# Nanobody variants against a DUF3848 domain-containing protein

The target was a DUF3848 domain-containing protein from Blautia.

Target sequence: MGVKQDYLMRMINDIVRGLALVLTGKKEVRYELPQEQERTEEENLYARILEMADRGEINEAENILLGDFPENTPDYGIMVADFYQHLDEFDDDFLEEHDYSREEILEGLESLAEEYGLTES

Starting nanobody (numbered sequentially, like the target): QVQLVESGGGVVQPGRSLRLSCAASGFTFSSGRMGWYRQAPGKQRELVASIYLKSGRANYADSVKGRFTISRDNSKNTMYLQMNSLKPEDTAVYYCAKLSLEPFGGRTYYWGQGTQVTVSS

Predicted starting complex, target first:
């Protein structure tokens, strides 16, 4: 019954830990948005992306972050890892209602990890 | 070393179809995310469609949903864009792209040279 979900959650957590070490040198990887007045344009866009996901526009948010985000954004890898952790906080019913899945969270994190050389050796 | 070569562009009448191909080399064509972008004269480059190479899961810009289909054949290292019901507003140079991330630095795309699609009556 919950075996597949437990497996997915374990795999997601393992990848996040690996990304945290590579991207930050620490055990955690989250992107902390400054106060609204102090945000860069990239940070304002990221805040809007998170708001979109919260409204259920998850695929659209993902497309903007991965496909339309400004080049040379500082700490972009950390933003992407933070985004998928944000999605992982939604329950399965919310994800499914909005044409998404926990398998797609894992897929996004695996793709990110491969870019940083964290895939199986 | 990453090389992306687009083909299949041309001049067509509205309502017709074209199929674009993107031949890829210089990386393992089995996972990660790729996409098709387009740039019309005087406009910014925009995401048209994206695909995860492992799962085949695709996402589309609203302007092309229902008309365009992205796909890939991992055994041929090739991504495709089937463009049906073409409109004059689809006129653009179409680029394939591979997302790549620099450690601690940000996002990098590898771009092809582009292929022209012109839809004129």
């Amino acid at each position: 019954m919950g075996v597949k979900q437990d497996y997915l959650m374990r795999m997601i957590n393992d990848i996040v830990r690996g990304l945290a070490l590579v991207l930050t040198g620490k055990k955690e990887v989250r992107y902390e948005l400054p106060q609204e007045q102090e945000r860069t344009e990239e940070e304002n866009l990221y805040a809007r992306i998170l708001e979109m996901a919260d409204r259920g526009e998850i695929n659209e948010a993902e497309n903007i972050l991965l496909g339309d985000f400004p080049e040379n954004t500082p700490d972009y890898g950390i933003m992407v890892a933070d985004f998928y952790q944000h999605l992982d906080e939604f329950d399965d019913d919310f994800l499914e209602e909005h044409d998404y899945s926990r398998e797609e969270i894992l897929e996004g994190l695996e793709s990110l990890a491969e870019e940083y050389g964290l895939t199986e050796s | 070393q990453v090389q992306l070569v687009e083909s299949g562009g041309g001049v067509v009448q509205p309502g017709r179809s074209l199929r674009l191909s993107c031949a890829a080399s210089g990386f393992t064509f089995s996972s990660g995310r790729m996409g098709w972008y387009r740039q019309a004269p005087g406009k910014q480059r925009e995401l048209v469609a994206s695909i995860y190479l492992k799962s085949g899961r695709a996402n589309y810009a609203d302007s092309v949903k229902g008309r365009f289909t992205i796909s890939r054949d991992n055994s041929k290292n090739t991504m495709y864009l089937q463009m049906n019901s073409l409109k004059p507003e689809d006129t653009a140079v179409y680029y394939c792209a591979k997302l790549s991330l620099e450690p601690f630095g940000g996002r990098t795309y590898y771009w092809g040279q582009g292929t022209q699609v012109t839809v004129s009556s």

All structures and binding effects here were computed, and none was checked experimentally.

## P103Y

The first design replaced P103 in the binder's CDR3, which rested against target Y116. Modelled in the complex, the variant seemed about as good a binder, so the start remained the running best. Tyrosine kept that contact, reached target V22 and hydrogen-bonded to the Y116 backbone, but the additions brought no evident benefit.

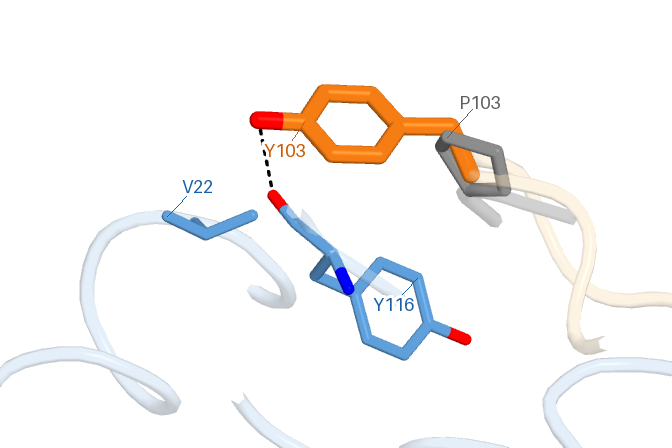
P103Y beside target V22 and Y116, with the old side chain gray, the new one orange and target residues blue. The close-ups each come from a single predicted structure, whose polar contacts are dashed; the discussion ignores those that don't recur across predictions.

## Y52F

In CDR2, Y52 hydrogen-bonded to target E62 and Y84 and lay against E107, G108 and S111. Removing its hydroxyl helped predicted binding, and Y52F was carried forward. Phenylalanine still touched target E107 and S111. Perhaps the lost hydrogen bonds had not repaid the cost of taking the hydroxyl out of water.

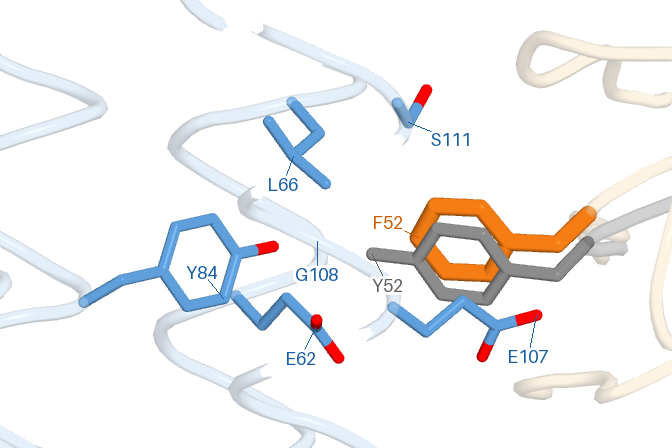
Y52F among target E62, L66, Y84, E107, G108 and S111.

## E102D

E102 in CDR3 had no consistent target partner in the running best. The E102D variant was predicted to bind better and was kept. Aspartate only grazed target N72, while binder K65 gained a salt bridge to target E60 and binder Y109 a backbone hydrogen bond to target E71. The benefit may therefore have been indirect.

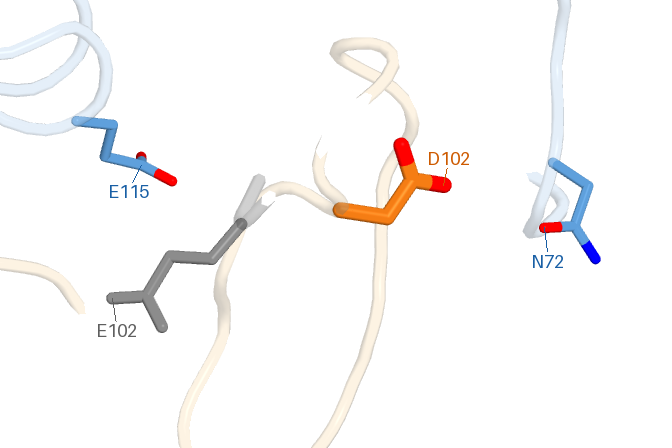
E102D with target N72 and E115.

## S31F

S31 in CDR1 made only glancing contact with target E114. According to the prediction, S31F bound worse than the running best, so serine stayed. The ring lay against E114, and the binder traded its K65 salt bridge for one from K98 to target E115. Bulk here may have nudged the binder into a less favorable position.

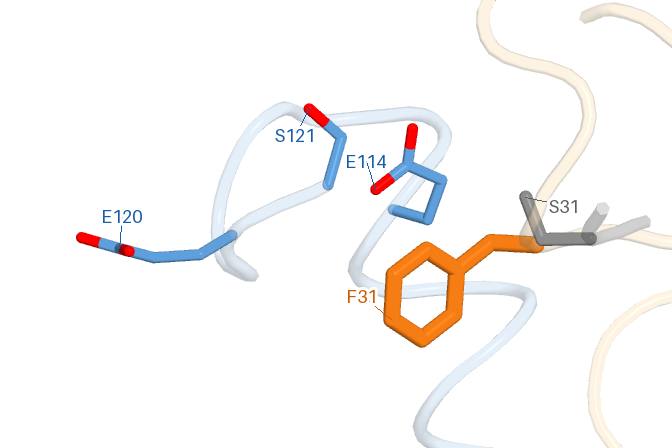
S31F near target E114, E120 and S121.

## G105R

G105 in CDR3 shared a backbone hydrogen bond with target G77. Its replacement by arginine was computed to reduce affinity and was dropped. That bond disappeared, arginine merely brushed target N72, and other CDR3 contacts rearranged. Glycine probably allowed a close approach or backbone shape that arginine could not match.

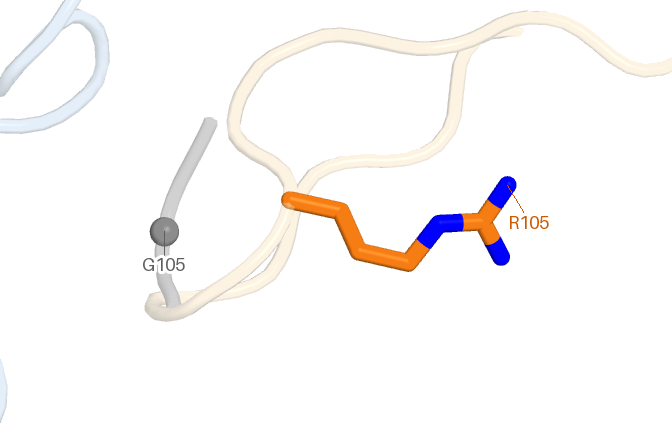
G105R, with the old binder overlaid on the new pose and no target residue near enough to draw.

## R33F

R33 in CDR1 leaned on target L66. With phenylalanine there, the modelled binder appeared stronger and became the running best. The ring covered target L66 and G67, a nonpolar patch that plausibly suited it better than a charged side chain. Among other shifts, binder K54 gained a salt bridge to target E110 and binder K65 lost its bridge to target E60.

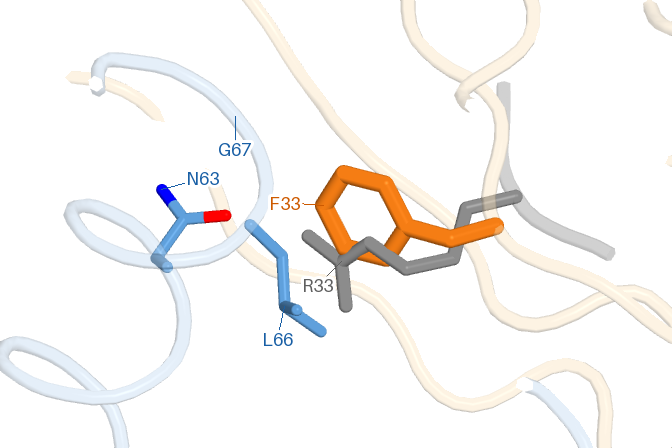
R33F beside target N63, L66 and G67.

## S50Y

Next came S50Y, at a CDR2 serine that hydrogen-bonded to target N63. It hurt predicted binding and was not kept. Tyrosine preserved the bond and pressed against target N63 and L66, but binder F33, F52 and K54 lost their respective contacts with target G67, E62 and E110. The larger residue likely crowded its neighbors.

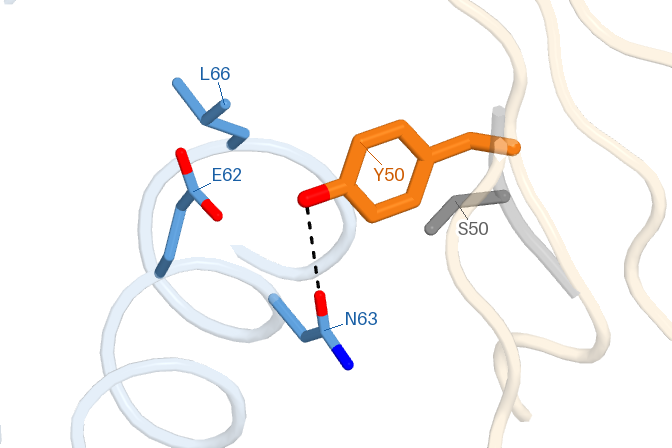
S50Y with target E62, N63 and L66.

## F33M

Binder F33 sat against target L66 and G67. The F33M variant was expected to bind about equally well, so phenylalanine stayed. Methionine touched only L66, while contacts elsewhere were both gained and lost. This suggested that nonpolar character mattered more here than an aromatic ring.

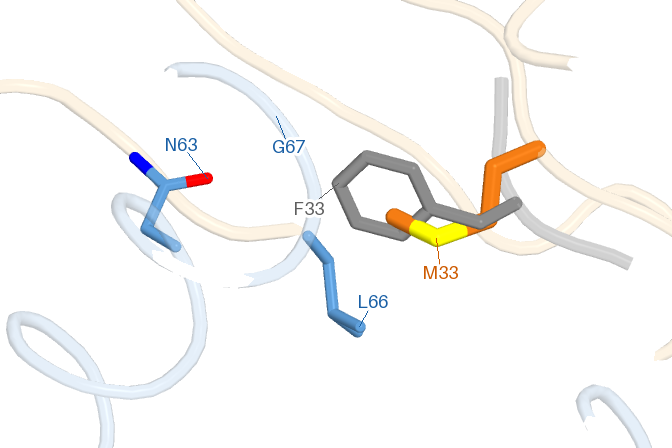
F33M beside target N63, L66 and G67.

## S55D

S55 in CDR2 hydrogen-bonded to target E107 through both backbone and side chain. The prediction put S55D far below the running best, and it was discarded. Both bonds vanished, as did the one from binder R57 to the target E104 backbone. Aspartate placed a negative charge beside E107 where a hydrogen-bond donor had been, making repulsion a likely cause.

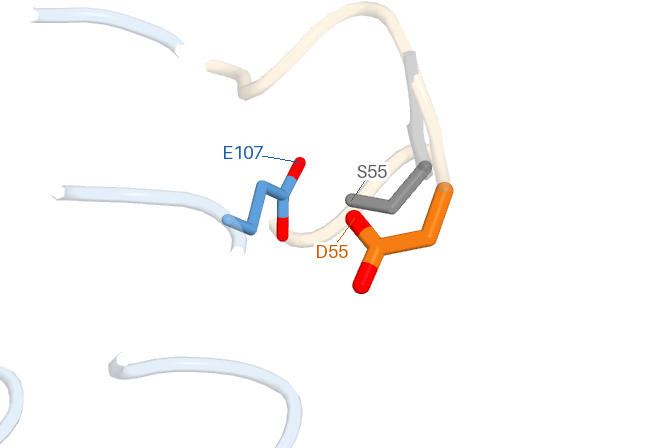
S55D next to target E107.

## R57Q

R57 in CDR2 formed salt bridges with target E62, E104 and E107 and also bonded to the E104 backbone. R57Q was predicted to reduce affinity sharply, so arginine stayed. Glutamine still touched and hydrogen-bonded to E104 but made no salt bridges. This acidic cluster apparently needed a positive partner.

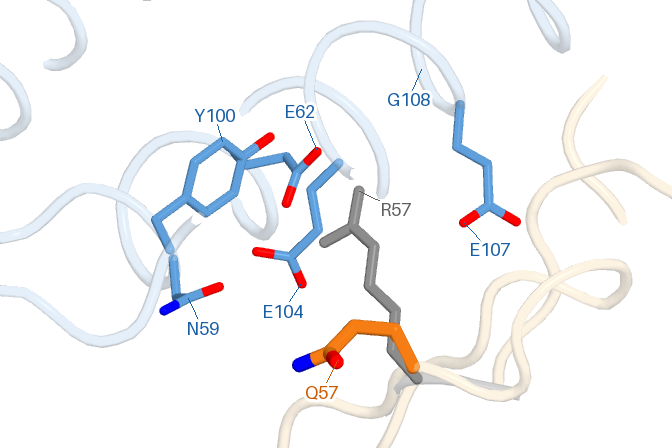
R57Q among target N59, E62, Y100, E104, E107 and G108.

## L99W/Y109Q

This design combined two CDR3 replacements: L99 had touched target L66, and Y109 had hydrogen-bonded to that residue's backbone. In the modelled complex the variant looked like a stronger binder, and both were carried forward.

Tryptophan spread across target L66, Y76, V80, S111, L112 and E115 and hydrogen-bonded to Y76, whereas glutamine only skimmed target E71. Filling this partly nonpolar surface between helices was a plausible source of the gain, but neither replacement was tried alone, so the credit belonged to the pair.

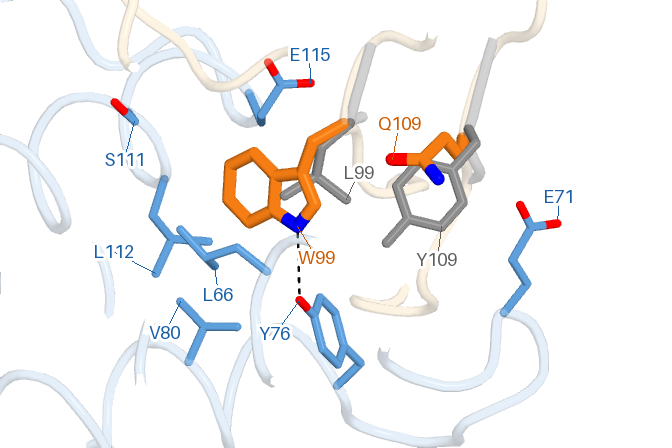
L99W/Y109Q with target L66, E71, Y76, V80, S111, L112 and E115.

## R57Y

R57Y again removed the binder arginine that bridged target E62, E104 and E107. It hurt predicted binding badly and was dropped. Tyrosine lay against target E104 and hydrogen-bonded to it, to target N59 and to the target D99 backbone. As with glutamine, neutral hydrogen bonds seemed a poor substitute for the charge.

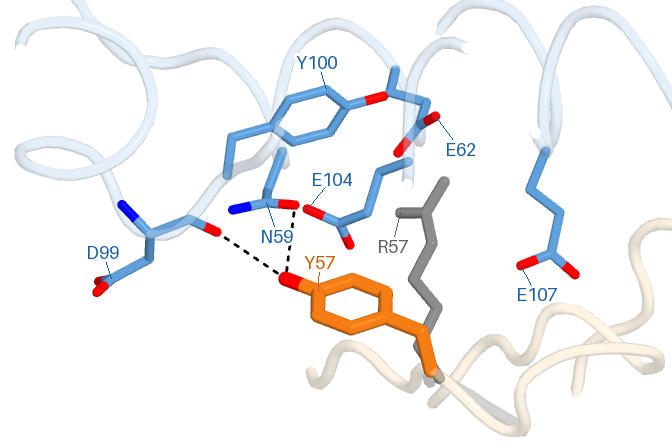
R57Y among target N59, E62, D99, Y100, E104 and E107.

## F104H

F104 in CDR3 had no lasting contact with the target. The F104H variant was computed to bind about equally, leaving the running best unchanged. Histidine found no steady partner either, which probably explained the indifference.

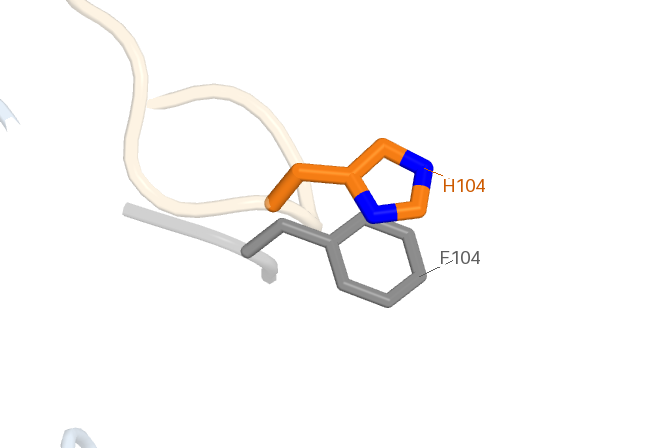
F104H, with no target residue close enough to show.

## S31D

In the running best, binder S31 now hydrogen-bonded to target E114. According to the prediction, S31D bound much the same, and serine was retained. Aspartate touched E114 but lost the bond and sat near the like charges of target E110 and E114. The contacts did not explain why this was tolerated, although the contrast with phenylalanine suggested that size mattered more than charge here.

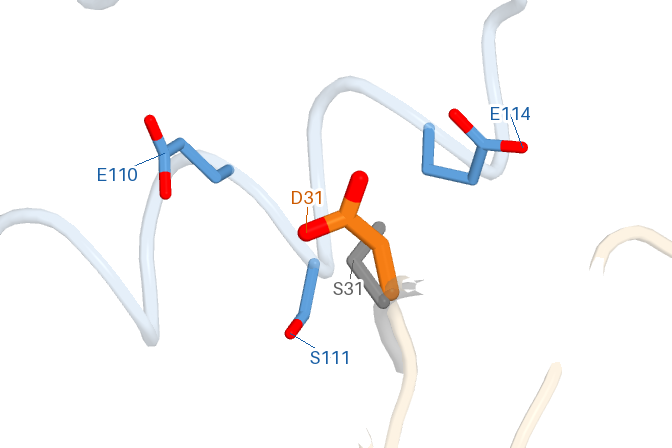
S31D near target E110, S111 and E114.

## R107L

R107 in CDR3 hydrogen-bonded to the backbone of target L66 and F69 and lay against F69 and Y76. R107L was predicted to lower affinity and was set aside. Leucine touched target F69, E71 and Y76, but its side chain could not donate hydrogen bonds, which likely accounted for the loss.

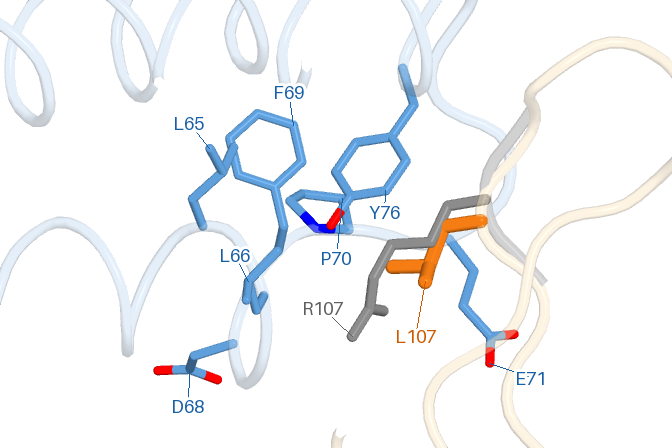
R107L with target L65, L66, D68, F69, P70, E71 and Y76.

## S50T/R107V

Two binder residues changed together: S50, which bonded to target N63, and R107, which held the target L66 and F69 backbone. The modelled variant appeared far weaker, and neither replacement was kept.

Threonine preserved the N63 bond. Valine touched target E71 and Y76 and made a backbone bond with N72, but lost arginine's bonds. Binder W99 also lost contact with target V80 and S111. Losing arginine probably contributed, though the two effects could not be separated.

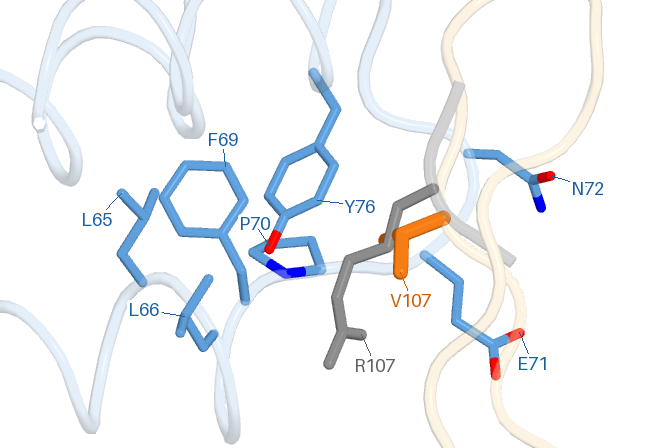
R107V with target L65, L66, F69, P70, E71, N72 and Y76.

## R107F

R107F put a ring in place of the same arginine, which had bonded to the target backbone and rested on target F69 and Y76. It hurt predicted binding, so arginine stayed. Phenylalanine contacted target F69, E71 and Y76 and formed a backbone bond with N72, yet the bonds to L66 and F69 were gone. Once more, nonpolar contact apparently could not make up for them.

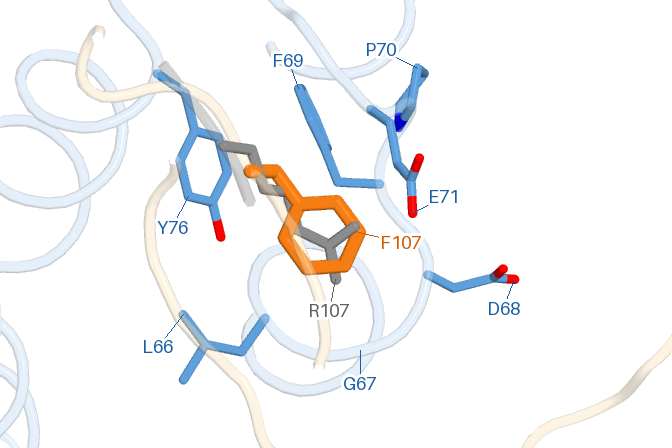
R107F with target L66, G67, D68, F69, P70, E71 and Y76.

## R33F/Y52F/L99W/E102D/Y109Q

The best design overall carried these five replacements. It was predicted to bind far better than the start, with a confidently modelled interface.

Final sequence: QVQLVESGGGVVQPGRSLRLSCAASGFTFSSGFMGWYRQAPGKQRELVASIFLKSGRANYADSVKGRFTISRDNSKNTMYLQMNSLKPEDTAVYYCAKWSLDPFGGRTQYWGQGTQVTVSS

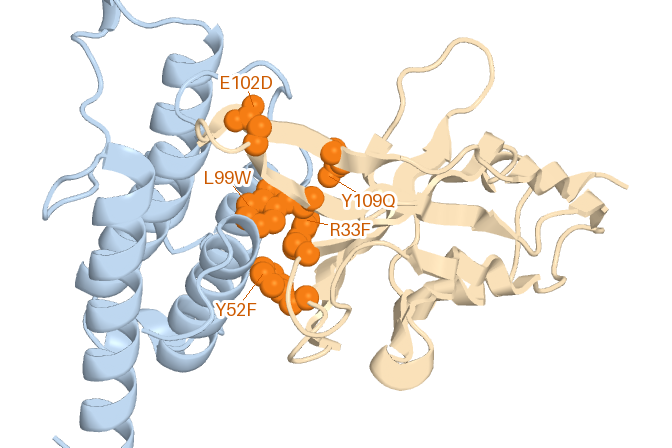
The final complex, with the target pale blue, the binder pale orange and side chains that differ from the start as orange spheres.

## What this target wants from a binder

The predictions favored positive charge and hydrogen-bond donors facing the target's acidic helices, above all binder R57 at target E62, E104 and E107, and binder S55 at E107. Binder K54 and K98 added salt bridges to target E110 and E115, although neither was varied. Binder R107 was preferred too, apparently for its bonds to the target backbone.

Around target L66, the models favored phenylalanine or methionine at binder position 33, phenylalanine over tyrosine at 52, and tryptophan at 99, tested only alongside Q109. In CDR3 they also preferred D102 and G105, while the replacements at 103 and 104 made little difference.

The changes to avoid, by these predictions, were a neutral residue at binder position 57, an acid at 55, a nonpolar residue at 107, and bulky side chains at 31, 50 or 105.